# How a nanobody sits on the loops of a bacterial helical backbone metal receptor

The starting design was a 113-residue nanobody (VHH), modelled against a patch of loops on a bacterial helical backbone metal receptor.

Target sequence: KENLITPNPKLRACYLIWKDPYMTVGADTFIHDMLSHCGFENVFGNQLRYPVITVDDIRKANPSHLFLSSEPYPFSEKHIEALQKEFPITNIQFV

Starting nanobody: QVQLQESGGGLVQPGGSLRLSCAASGTTAILYIMGWYRQAPGKERELVASITYTGSPYYAESVEGRFTISRDNVKNTLYLQMNSLKPEDTAMYYCRDFDRGSWGQGTQVTVSS

In silico complex, binder last:
Amino acid sequence: KENLITPNPKLRACYLIWKDPYMTVGADTFIHDMLSHCGFENVFGNQLRYPVITVDDIRKANPSHLFLSSEPYPFSEKHIEALQKEFPITNIQFV
Amino acid sequence: QVQLQESGGGLVQPGGSLRLSCAASGTTAILYIMGWYRQAPGKERELVASITYTGSPYYAESVEGRFTISRDNVKNTLYLQMNSLKPEDTAMYYCRDFDRGSWGQGTQVTVSS
């Protein structure tokens, strides 16, 4: 009899591409597909295009990883510092 | 699918001004984020400025205060007003649609003393 194989949960990620306001990526974007290829679940993958989000939206989605773009908005070390204060246990990286 | 055509480049003296345009065609979809990049001979292509559909801009430190990015969403056209031009601004300037990764063919800006 066949067994049902349940895959392990992927690591959950949010990818930021803009600041003031923060903008992320939805399911119909290249970056979403890239996250999936690298083994991440996009926590905003239920949205399309480039939604505007807040810190509270990110907190509610509770990603384990927060990726910060080099383009079209080049995030810097000061942005990591600010976000790490908001998300102390989140892995925050430049990409 | 999206086609980007830059124009407005040319030869200008230091301290002069140019206005670049980039017309987008081949789609009715919203181009959410667009930008200007430049590449000088022997250098890597670099981001100059970018702008969201709602008009929120970003500028590279080297051009802030001298260049202004803008867009006309009705005409689907991106602009770069370049003032106080310096020889270091000499480069091929490219328009980019960030979402699709599309590039225009480029327009040459030469600032010569």
């Amino acid at each position: 009899k066949e067994n049902l194989i349940t895959p392990n949960p992927k690591l959950r990620a949010c990818y930021l591409i803009w600041k003031d306001p923060y903008m992320t990526v939805g399911a119909d974007t290249f970056i979403h597909d890239m996250l999936s290829h690298c083994g991440f679940e996009n926590v905003f993958g239920n949205q399309l295009r480039y939604p505007v989000i807040t810190v509270d939206d990110i907190r509610k989605a509770n990603p384990s990883h927060l990726f910060l773009s080099s383009e079209p908005y080049p995030f810097s070390e000061k942005h990591i510092e600010a976000l790490q204060k908001e998300f102390p246990i989140t892995n925050i990286q430049f990409v | 699918q999206v086609q980007l055509q830059e124009s407005g480049g040319g030869l200008v003296q230091p301290g002069g001004s140019l206005r670049l345009s980039c017309a987008a065609s081949g789609t009715t979809a919203i181009l959410y984020i667009m930008g200007w990049y430049r590449q000088a001979p022997g250098k890597e292509r670099e981001l100059v400025a970018s702008i969201t559909y709602t008009g929120s801009p970003y500028y590279a430190e080297s051009v802030e205060g001298r260049f202004t990015i803008s867009r006309d969403n009705v005409k689907n056209t991106l602009y770069l007003q370049m003032n106080s031009l310096k020889p270091e601004d000499t480069a091929m300037y490219y328009c980019r649609d960030f979402d699709r990764g599309s590039w225009g063919q480029g327009t040459q800006v030469t600032v010569s003393s």

All structures and binding outcomes here were predicted computationally, and none was measured in an experiment. Residues are numbered sequentially along each chain, not by an antibody scheme.

From CDR1, Y32 lay against target R49 and Y50, and I33 against target I17 and P72. CDR2 gathered S50, T52, S56 and Y58 around target W18. From CDR3, R96 and D99 formed salt bridges with target E71 and R49, respectively, while F98 rested on target E71 and P72. The framework also took part, with Y37 hydrogen bonding to target E71 and L47 touching target P74.

Each trial made one change to the best design so far, called the baseline.

## CDR3 against target E71 and P72

Trial 1 made the change F98→E, replacing the ring that rested on target E71 and P72 with a carboxylate. The variant was predicted to lose a great deal of affinity. It had no reliable pose, so its contacts could not be read. Probably the change both removed packing on the proline and brought a negative charge close to target E71.

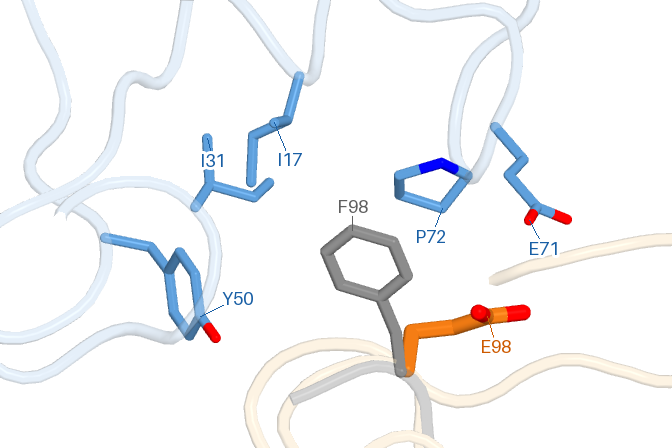
F98→E laid onto the baseline pose near target E71 and P72, with the old side chain gray, the new one orange and target residues blue. Each close-up shows one of several predicted models, with close polar atoms joined by dashes; a bond that most other predictions lack is treated as absent in the text.

Trial 2 tried F98→L, offering target E71 and P72 an aliphatic side chain in place of the ring. The modelled complex appeared far less stable than the baseline, and the binder could not be placed with confidence. Since leucine adds no charge, the two trials together suggested that the size or flat face of phenylalanine mattered.

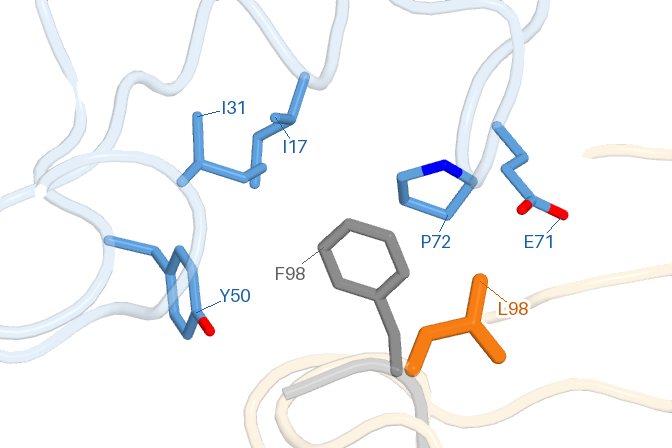
F98→L overlaid on the baseline pose, with target I17, Y50, E71 and P72.

## CDR2 around target W18

Trial 3, T52→W, put a large indole where a small threonine had touched target W18. Predicted binding went sharply downward. No trustworthy pose emerged, and a likely explanation was that the space beside W18 could not hold so large a ring.

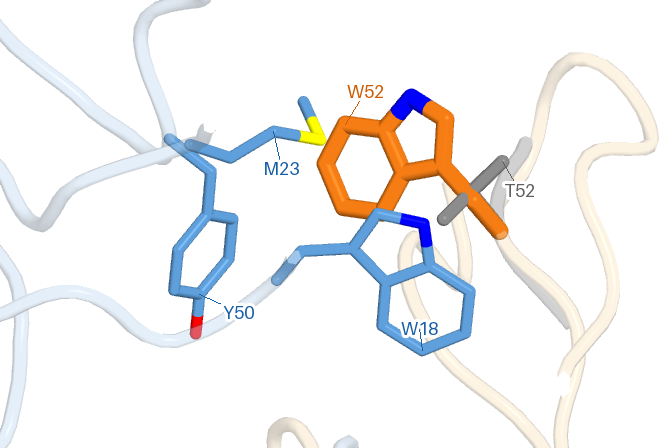
T52→W beside target W18, M23 and Y50.

Trial 4 was S50→L. This binder serine sat against target W18 and hydrogen bonded to the backbone of target P72. The change was a major setback for predicted binding, leaving the binder's position uncertain. Leucine's side chain cannot make that hydrogen bond, and its bulk may also have crowded the target loops.

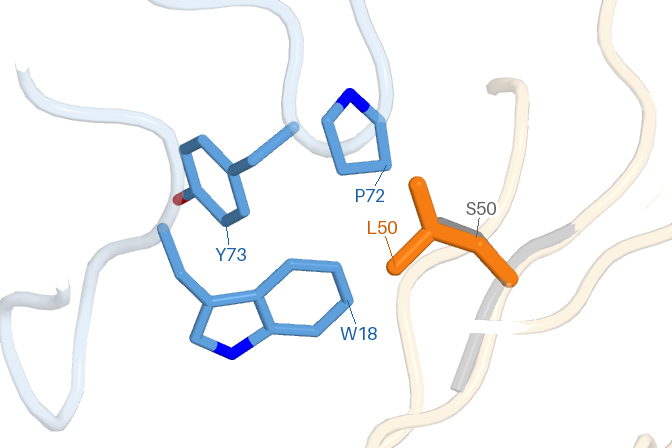
S50→L laid onto the baseline pose among target W18, P72 and Y73.

Trial 5, T52→S, removed a methyl group from the threonine touching target W18. The binder was impaired in predicted binding relative to the baseline. Serine still touched W18, and binder I33 and Y53 gained contact with target M23, but binder Y58 lost its contact with W18. The methyl probably provided useful filling that the rearrangement did not replace.

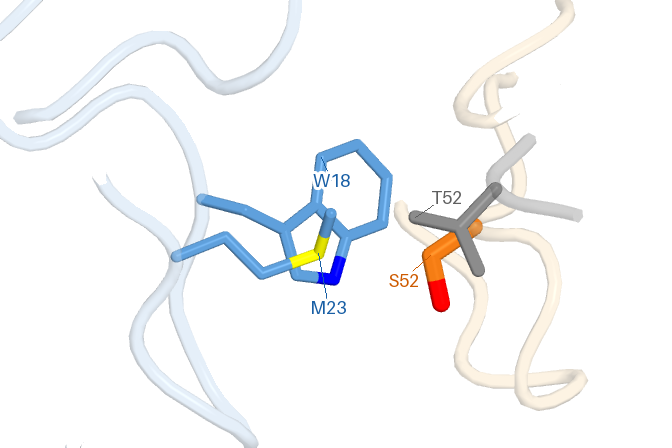
T52→S with target W18 and M23.

Trial 6, S50→I, put a beta-branched hydrocarbon in place of the serine that met target W18 and the P72 backbone. It greatly weakened computed affinity. As with leucine, there was no dependable pose. Both changes removed a hydroxyl and added bulk, so the two possible causes could not be separated.

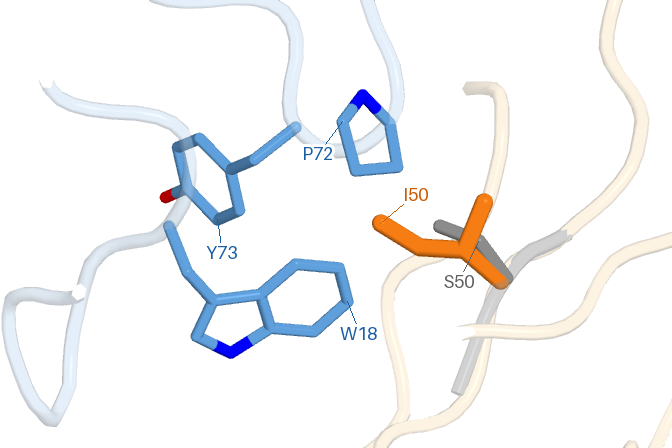
S50→I overlaid on the baseline pose, with target W18, P72 and Y73.

## The charged residues of CDR3

Trial 7 made the change D99→N. The aspartate had formed a salt bridge with target R49 and had both hydrogen bonded to and leaned on target Y50. The variant was predicted to lose much of its affinity, and its placement was unreliable. Asparagine is nearly the same size but neutral, which pointed to the carboxylate as the important feature.

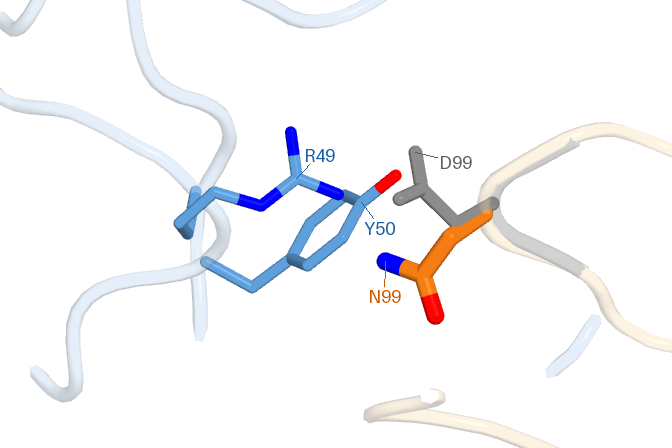
D99→N laid onto the baseline pose next to target R49 and Y50.

Trial 8, R96→Y, exchanged the arginine paired with target E71 for an uncharged aromatic residue. The computed complex appeared much less stable than the baseline, with no convincing arrangement of the two chains. Tyrosine can donate a hydrogen bond, but it presumably could not replace arginine's charge and flexible reach.

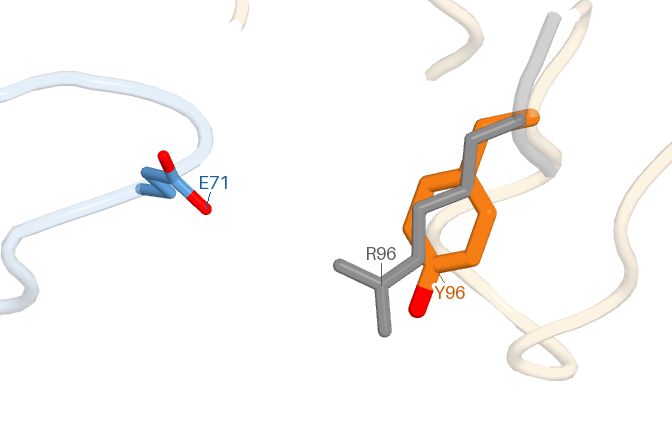
R96→Y with target E71.

## CDR2 between target W18 and P74

Trial 9, T52→F, placed a phenyl ring at the threonine's contact with target W18. Predicted binding fell steeply, and no pose could be trusted. Taken with tryptophan, this suggested that bulky aromatics did not fit at binder position 52, even with a target aromatic next door.

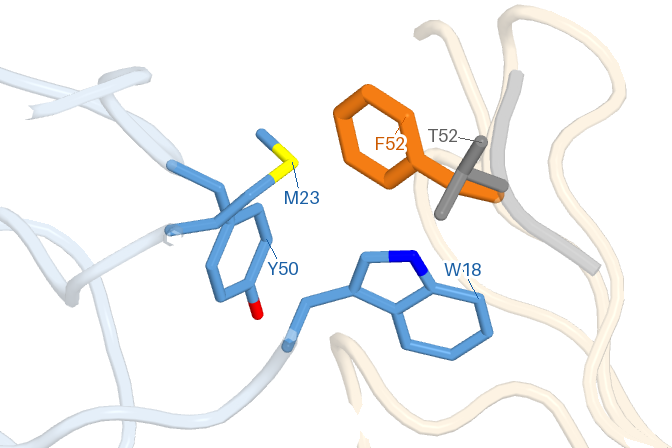
T52→F near target W18, M23 and Y50.

Trial 10 was Y58→H, at a tyrosine that lay across target W18, Y73 and P74. The change was a setback for predicted binding. Histidine touched the same residues, so the contacts alone did not explain it. Its more polar ring may have suited this largely nonpolar surface less well.

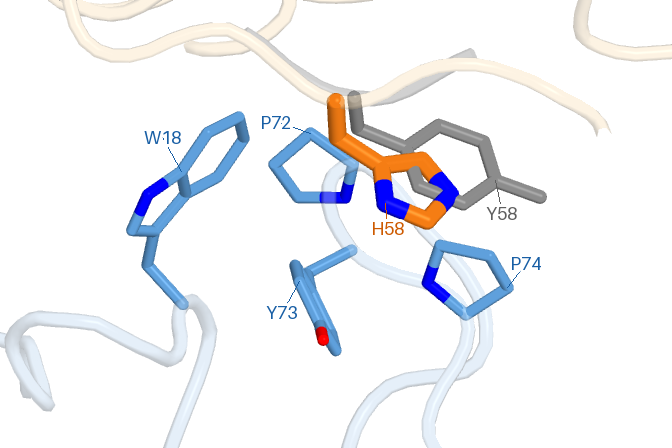
Y58→H with target W18, P72, Y73 and P74.

Trial 11, P57→A, replaced a CDR2 proline that only grazed target W18. The binder was improved in predicted binding, and A57 was carried forward into the baseline. Alanine also made only glancing contact with W18, so no new interaction accounted for the gain. Releasing proline's backbone constraint may have let the neighbouring binder residues S56 and Y58 settle more comfortably.

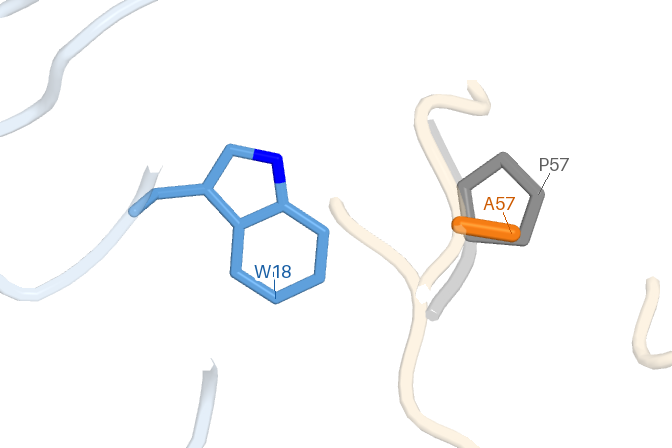
P57→A beside target W18.

## CDR3 and CDR1 near target R49 and Y50

Trial 12, D99→I, put a hydrocarbon in place of the aspartate that engaged target R49 and Y50. It severely weakened predicted affinity, and the binder found no credible pose. Isoleucine's side chain can form neither the salt bridge nor the hydrogen bond. Like the asparagine result, this suggested a need for negative charge here.

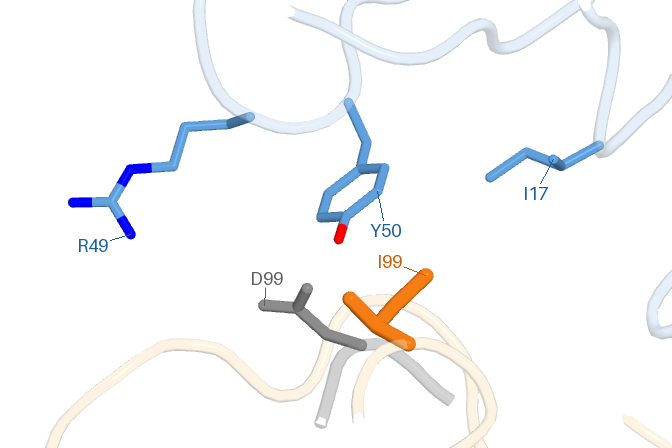
D99→I with target I17, R49 and Y50.

Trial 13, Y32→F, removed the hydroxyl from the CDR1 ring lying against target R49 and Y50. The variant was predicted to lose affinity. Phenylalanine kept both contacts, although binder F98 lost a contact with target I17 that it had in the baseline. The hydroxyl may have suited the polar surroundings of R49, but the contacts gave no clear cause.

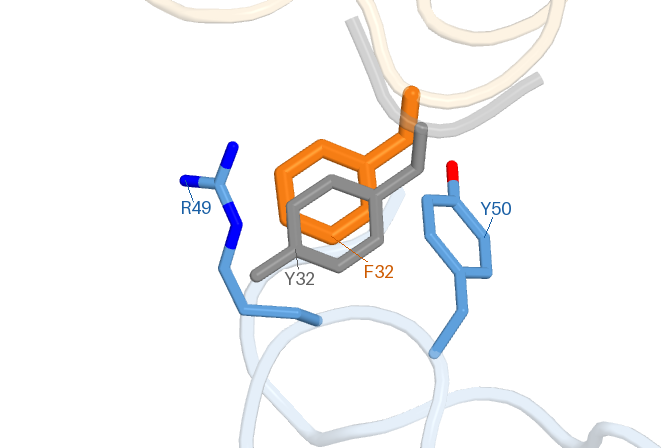
Y32→F against target R49 and Y50.

Trial 14, I33→F, enlarged the CDR1 side chain that touched target I17 and P72. The modelled complex appeared more stable than the baseline, and F33 was kept alongside A57.

The ring retained those contacts and also reached target W18, M23 and Y50. Elsewhere, binder Y32 gained a hydrogen bond to target R49, while binder D99 lost its salt bridge to that arginine and binder F98 lost contact with target I17. Filling the hydrophobic space where several target loops met apparently outweighed those losses.

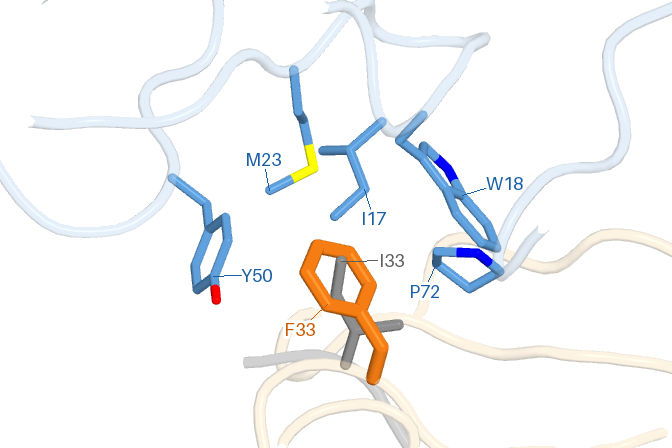
I33→F among target I17, W18, M23, Y50 and P72.

## CDR2 along target W18, M23 and Y73

Trial 15, T52→I, replaced the threonine on target W18 with a slightly larger, nonpolar side chain. Predicted binding moved upward, and I52 joined F33 and A57 in the baseline.

Isoleucine touched target M23 as well as W18. Binder D99 regained its salt bridge with target R49, while binder Y32 lost its hydrogen bond to R49 and binder Y58 lost contact with W18. Isoleucine keeps threonine's beta branching, and it probably filled a space that serine left partly empty and the aromatics overfilled. Those other variants were tested before F33 and A57 were present, so the comparison was not exact.

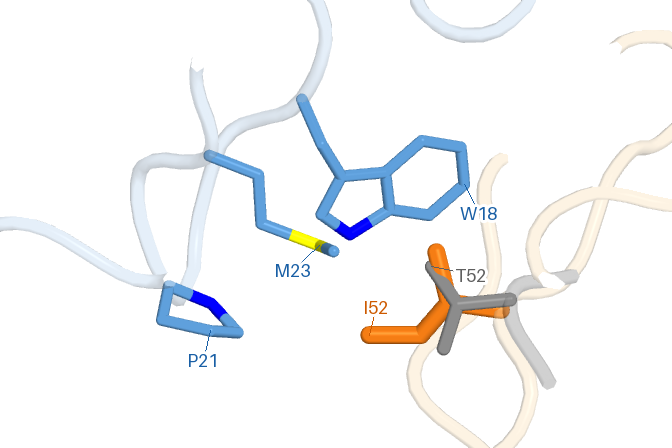
T52→I with target W18, P21 and M23.

Trial 16, Y58→V, shortened the side chain that now rested on target Y73 and P74. The change was about neutral for predicted binding, and the baseline kept Y58. Valine touched both residues and target W18, and binder Y37 gained packing against target E71. A ring therefore seemed dispensable in this background, and the contrast with histidine hinted that nonpolar contact mattered more.

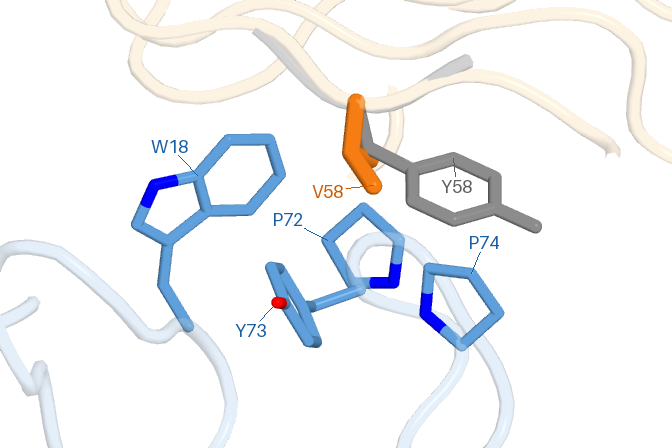
Y58→V with target W18, P72, Y73 and P74.

## The interface as a whole

The best design carried I33→F, T52→I and P57→A. It was predicted to bind far better than the starting nanobody, with a confidently modelled interface.

Final nanobody: QVQLQESGGGLVQPGGSLRLSCAASGTTAILYFMGWYRQAPGKERELVASIIYTGSAYYAESVEGRFTISRDNVKNTLYLQMNSLKPEDTAMYYCRDFDRGSWGQGTQVTVSS

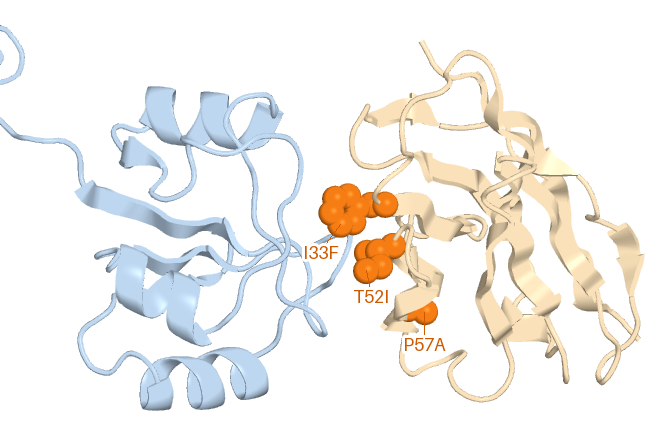
The whole final complex, with the target pale blue, the binder pale orange and the changed side chains F33, I52 and A57 as orange spheres.

The predictions favored a closely fitted hydrophobic centre. That meant phenylalanine at binder position 33 to span target I17, W18, M23, Y50 and P72, a medium-sized branched residue at 52 to cover target W18 and M23, and phenylalanine at 98 against target E71 and P72. Alanine was preferred to proline at 57, and either tyrosine or valine served at 58.

Around that centre, they favored keeping the binder's polar partners: R96 for target E71, D99 for target R49 and Y50, the small S50 for the backbone of target P72, and tyrosine over phenylalanine at 32. Binder S56 retained its hydrogen bonds to target W18 and the D20 backbone, and framework Y37 and L47 retained their contacts, but none of these was varied.

The changes to avoid, by the same predictions, were aromatics or serine at 52, larger hydrocarbons at 50, histidine at 58, leucine or glutamate at 98, and removal of the charge at 96 or 99.